Mutating a minibinder against ribulose-phosphate 3-epimerase

The target is ribulose-phosphate 3-epimerase from the Parcubacteria group.

Target sequence: MIEIIPAILTKDSSEFADMVKEIMPFSKKIHLDIADGVFVPNKTIGGIEELKAVEGGLEITVHLMIKNPEEQISDWLKTSAVGYVFHIEATEKAGELIKIIKENKKRVGIALNPQTPIETVMPYIDQIDFVHFMTVEPGFYGSKFVEPVLDKISELRRLYSGMIISVDGGVTPETAPKLVKAGVNILISGSYIFKSSDIGEAMKNLEKAVGM

Starting binder sequence: SFKSVEELKAFLRKFSRQFSPNDPAGYFQLKLLFDLERGLVDGDFEFIRKKLSEDFFEKEFSEVVKASGDSEKAERYREKFRELRSAVREFLDQ

All structures and binding effects described here are predicted by computation, and none has been measured.

The first variant carries F34Y, in the binder's second helix, where the phenylalanine rests against the target's I118, E119, M122, L159 and Y160. It is a far poorer predicted binder than the starting design. The tyrosine forms a hydrogen bond to target E155 but loses M122 and Y160. The added hydroxyl may draw the ring away from these nonpolar contacts, at a cost the new bond does not repay.

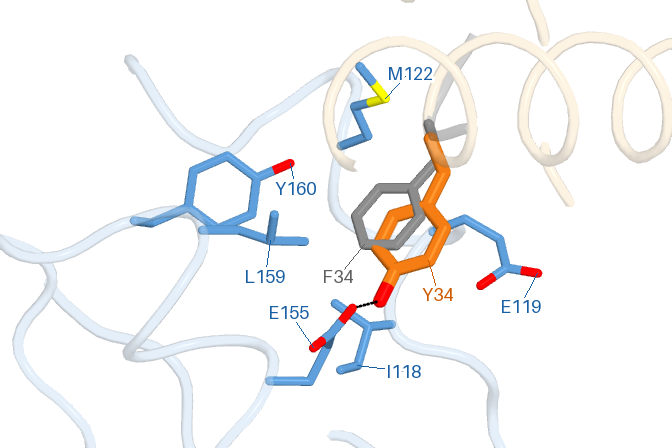
F34Y is shown with target I118, E119, M122, E155, L159 and Y160, with the old side chain in gray, the new one in orange and the target's residues in blue. The close-ups each come from a single predicted structure, whose polar contacts are dashed; the text counts only contacts that most of the models share.

F34M replaces the same ring with a flexible, unbranched side chain. This variant outperforms the starting design in silico and becomes the best design so far. Methionine keeps all of the phenylalanine's partners. Elsewhere, binder S16 gains a hydrogen bond to the backbone of target M122, and target E119 trades a hydrogen bond with binder Y27 for a salt bridge with binder R38. Methionine probably molds itself to the patch and lets its neighbors settle.

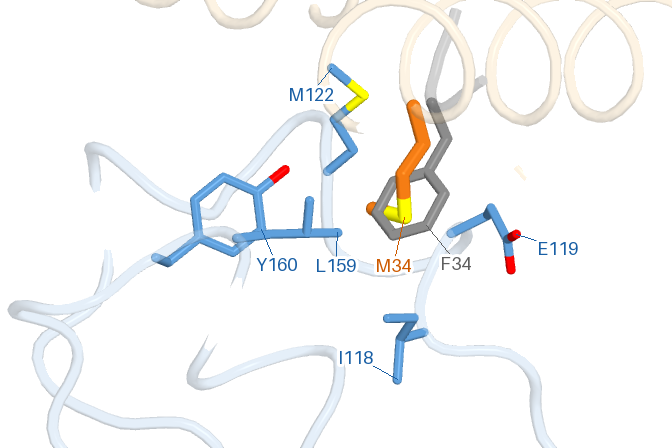
F34M is shown with target I118, E119, M122, L159 and Y160.

With M34 in place, L30S changes a leucine one helical turn away that lies against target P123. The mutation is predicted to be severely damaging. The variant cannot be placed reliably on the target, so its contacts are unknown, but serine is likely too small and polar to cover the proline ring.

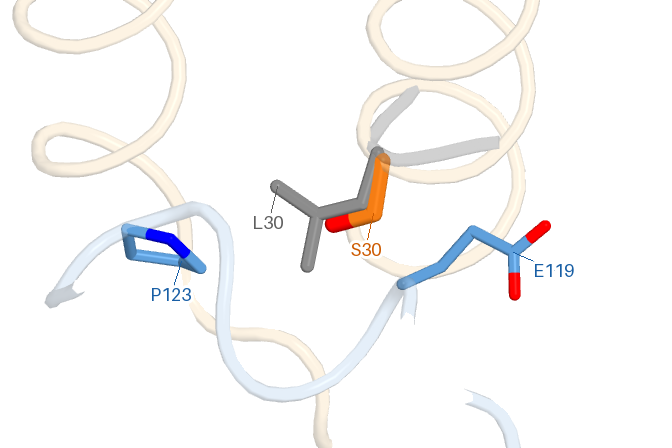
L30S, overlaid on the earlier design's pose, is shown with target E119 and P123.

In the binder's first helix, R13D replaces an arginine that contacts target I125 and Y160 and forms a salt bridge with D126. It is expected to reduce affinity sharply, and no dependable binding pose emerges. Aspartate would bring a negative charge toward D126 and lacks arginine's long carbon stem, so both charge and packing probably suffer.

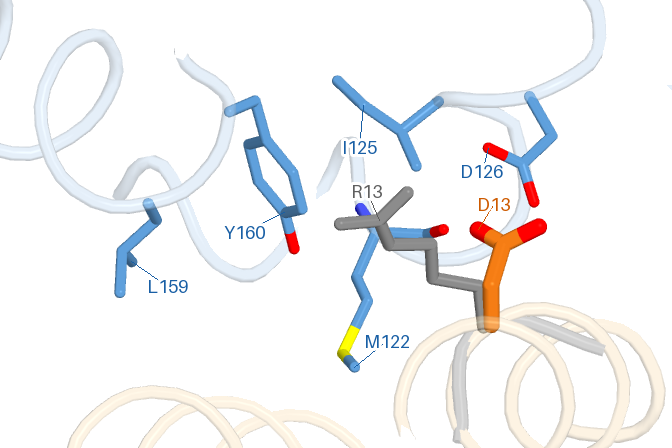
R13D, superimposed on the earlier design's pose, is shown with target M122, I125, D126, L159 and Y160.

L33K alters a second-helix leucine that touches target M122. The variant underperforms badly in silico, and its position on the target is uncertain. A plausible reason is that burying lysine's charge beside a methionine means giving up water with no acidic partner in return.

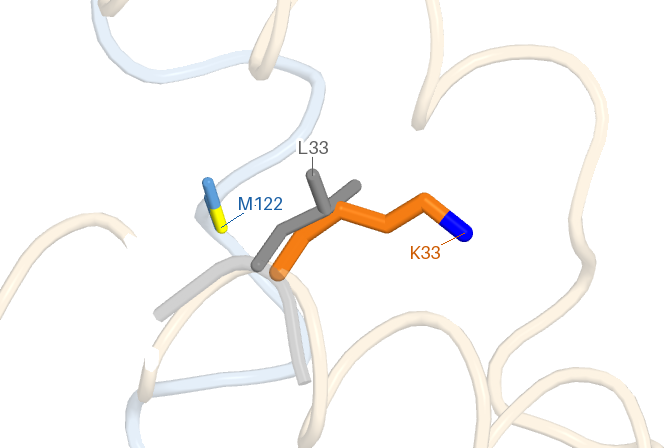
L33K is shown with target M122.

L30V shortens the binder leucine over target P123 while keeping it nonpolar. The result is a poorer predicted binder, though the drop is smaller than with serine. Valine touches target P123 and E119, and new contacts appear elsewhere, including binder S16 with target P123 and binder R17 with target Q127. These additions do not explain the decline, but the smaller side chain may fill the space less well.

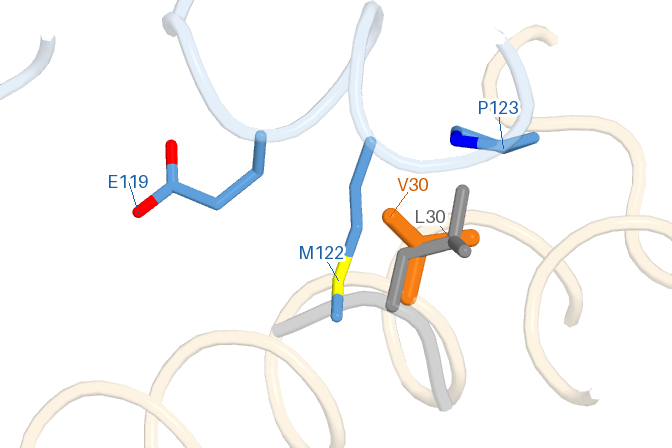
L30V is shown with target E119, M122 and P123.

N22H lies in the loop between the binder's first two helices, where the asparagine hydrogen-bonds to the backbone of target T91 and leans on E92. The mutation is predicted to be advantageous, and the best design so far now carries both F34M and N22H. Histidine keeps those interactions, adds a hydrogen bond to the backbone of target I88 and rests against T91, while binder P21 gains contact with target Y124. The ring seems to suit this spot by offering both polar nitrogens and a flat surface for packing.

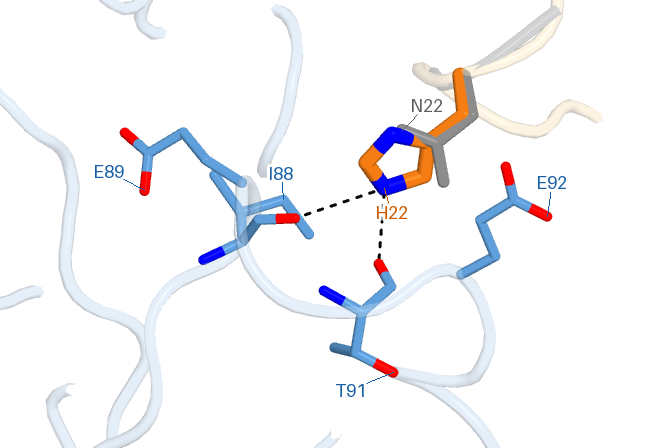
N22H is shown with target I88, E89, T91 and E92.

S16M enlarges a first-helix serine that touches target M122 and hydrogen-bonds to its backbone. A large reduction in affinity is expected. Methionine still touches M122 but cannot make the side-chain hydrogen bond. Binder P21 and H22 also lose their hold on target I88, and H22 stops packing against T91. The extra bulk may wedge the surfaces apart, disturbing the nearby loop.

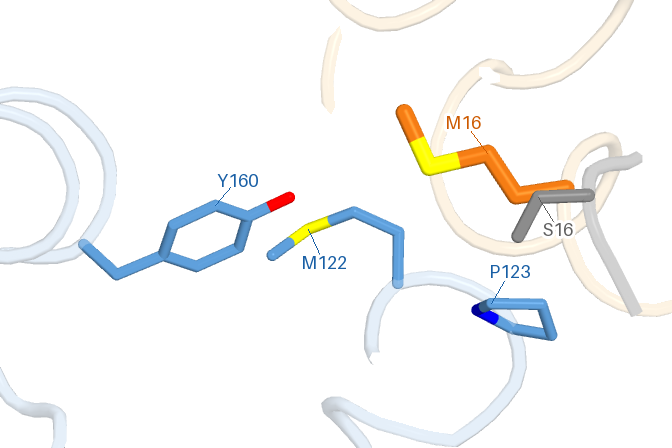
S16M is shown with target M122, P123 and Y160.

Next door, R17Q removes a binder arginine that forms a salt bridge with target D126. The change is predicted to be tolerated, with no clear gain, and is not kept. Glutamine lies against target P123 instead. Elsewhere, binder E37 gains contact with target M122, while binder P21 loses target Y124 and binder V41 loses target L159. The salt bridge appears dispensable, perhaps because binder R13 also pairs with D126.

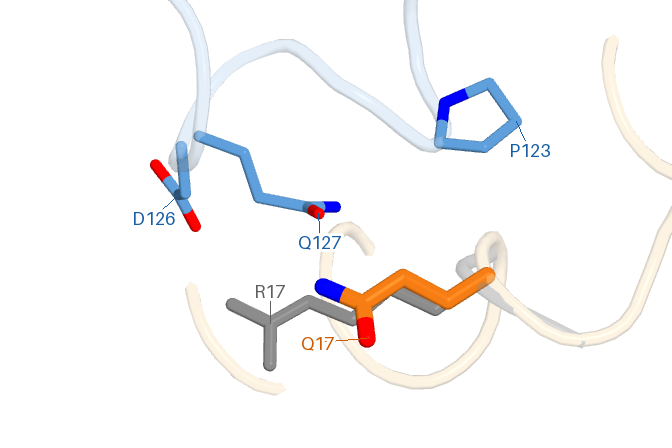
R17Q is shown with target P123, D126 and Q127.

S16A strips the hydroxyl from the binder serine that bonds to the backbone of target M122. This variant performs about as well in silico as the best design so far, which stays unchanged. Alanine keeps the contact with M122 without the hydrogen bond. Since methionine also lacks that bond, the comparison suggests that small size is what matters at position 16.

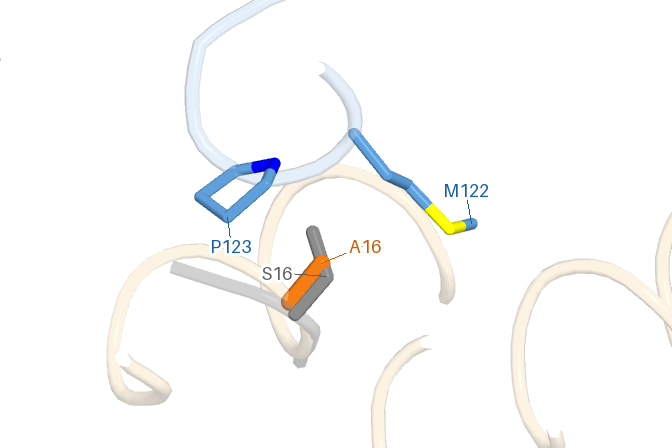
S16A is shown with target M122 and P123.

S71E, in the binder's fifth helix, changes a serine with no consistent target contact. It is expected to leave affinity about the same and is not carried forward. Glutamate finds no steady partner either, which probably explains the indifference. The contact between binder P21 and target Y124 disappears, at no evident cost.

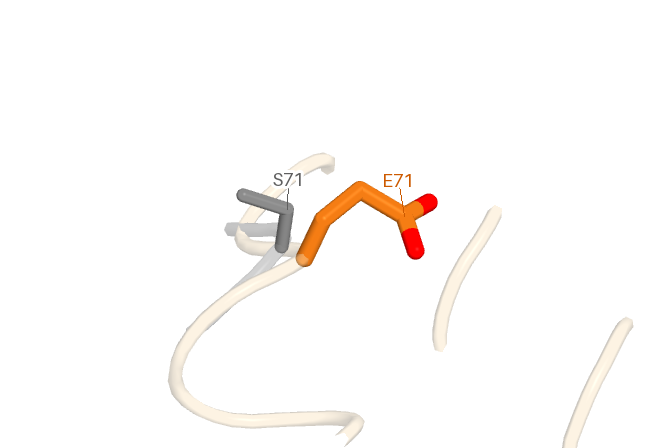
S71E is shown, with no target residue close enough to draw.

L30I swaps the binder leucine on target P123 for its isomer. It is predicted to be tolerated, and leucine stays. Isoleucine reaches target E119 and M122 as well as P123, while several contacts elsewhere come and go. Together with serine and valine, this suggests that position 30 needs roughly leucine's nonpolar volume, with some freedom in shape.

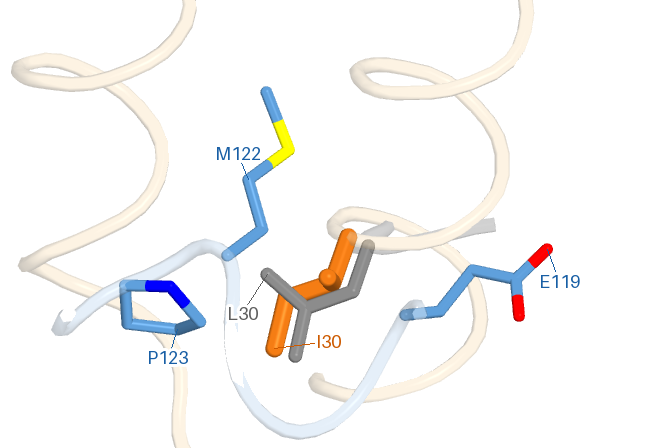
L30I is shown with target E119, M122 and P123.

M34L puts a branched side chain in place of the binder methionine that spans target I118, E119, M122, L159 and Y160. This makes a much poorer predicted binder. Leucine retains those partners except Y160, which tyrosine also lost and phenylalanine and methionine both reach. Being hydrophobic thus seems insufficient here, and the side chain probably needs the length and shape to span the whole patch.

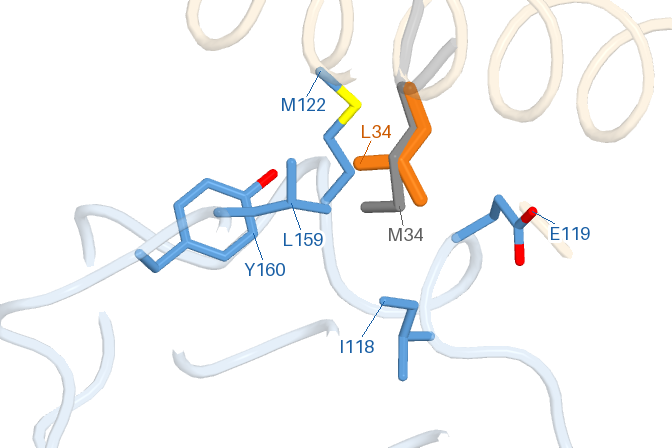
M34L is shown with target I118, E119, M122, L159 and Y160.

R38L replaces a second-helix arginine that forms salt bridges with target E119 and E155 and lies against L159, although it is also near the like charge of target R158. The mutation is predicted to be strongly damaging, leaving no trustworthy pose. Leucine would remove any repulsion from R158, but pairing with the glutamates appears to matter far more.

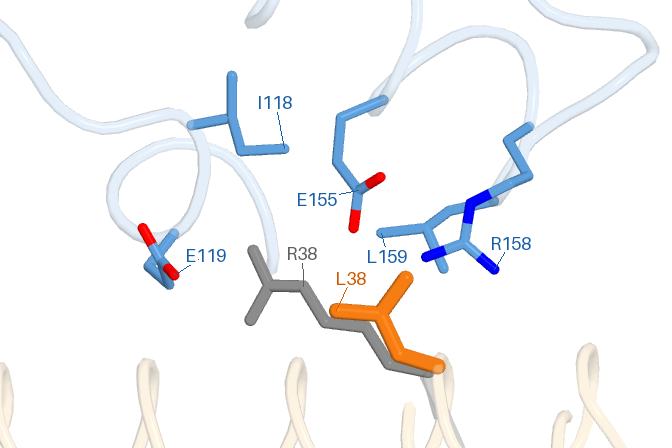
R38L, overlaid on the earlier design's pose, is shown with target I118, E119, E155, R158 and L159.

K31R changes a second-helix lysine that only grazes target E119. Its predicted effect is neutral, and it is not kept. Arginine makes similarly marginal contact, so exchanging one positive side chain for another probably alters little.

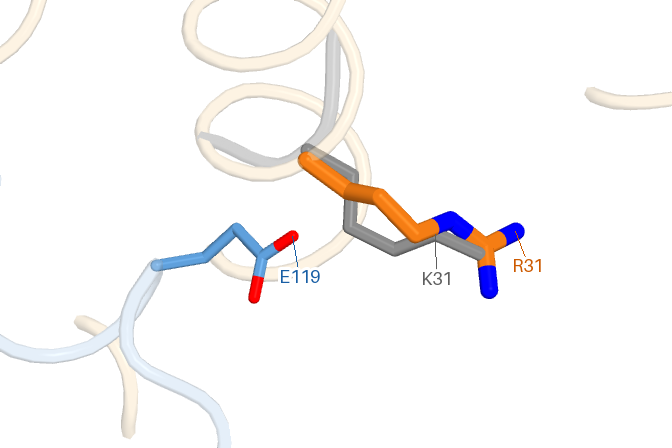
K31R is shown with target E119.

E37K reverses the charge of a second-helix glutamate that rests against target Y160 and hydrogen-bonds to it. The variant underperforms the best design so far in silico. Lysine touches target L159 and Y160 and bonds to the L159 backbone, but the hydrogen bond to Y160 is gone, and binder R13 loses contact with that tyrosine. Glutamate likely makes the better partner because it can accept a hydrogen bond from the tyrosine hydroxyl.

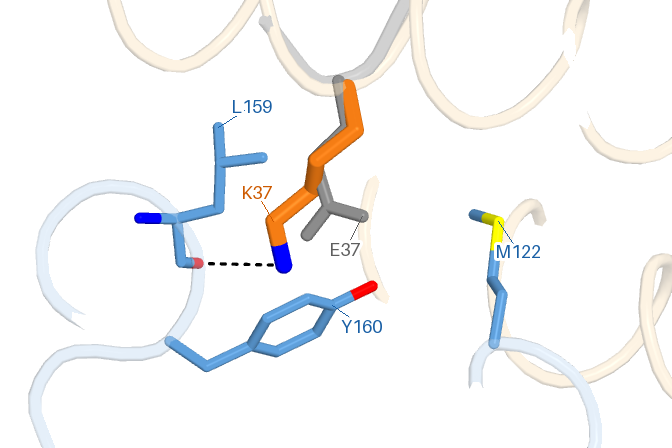
E37K is shown with target M122, L159 and Y160.

The best design overall carries F34M and N22H. It is a far better predicted binder than the starting design, and its interface is modelled with confidence.

Final binder sequence: SFKSVEELKAFLRKFSRQFSPHDPAGYFQLKLLMDLERGLVDGDFEFIRKKLSEDFFEKEFSEVVKASGDSEKAERYREKFRELRSAVREFLDQ

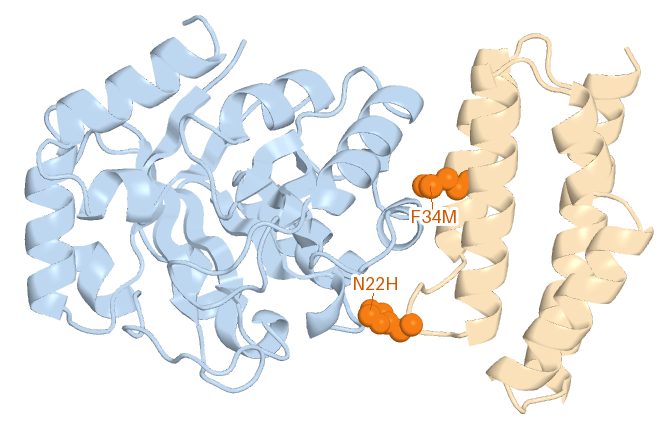
The whole final complex is shown with the target in pale blue, the binder in pale orange and the side chains that differ from the start as orange spheres.

Against this target, the predictions favor a binder that covers the largely nonpolar surface around I118, M122, P123, L159 and Y160. On the binder, that means methionine at 34, leucine or isoleucine at 30, leucine at 33, and a small residue such as serine or alanine at 16. Around this core they favor R13 facing target D126, R38 between target E119 and E155, E37 bonding to target Y160, and H22 reaching the target backbone at I88 and T91. Binder positions 17, 31 and 71 accept the substitutions tried, while P21, Y27, V41 and D42 contact the target but are untested.

The predictions argue against tyrosine or leucine at binder position 34, smaller side chains at 30, lysine at 33, bulk at 16, charge reversal at 13 or 37, and a nonpolar replacement for R38.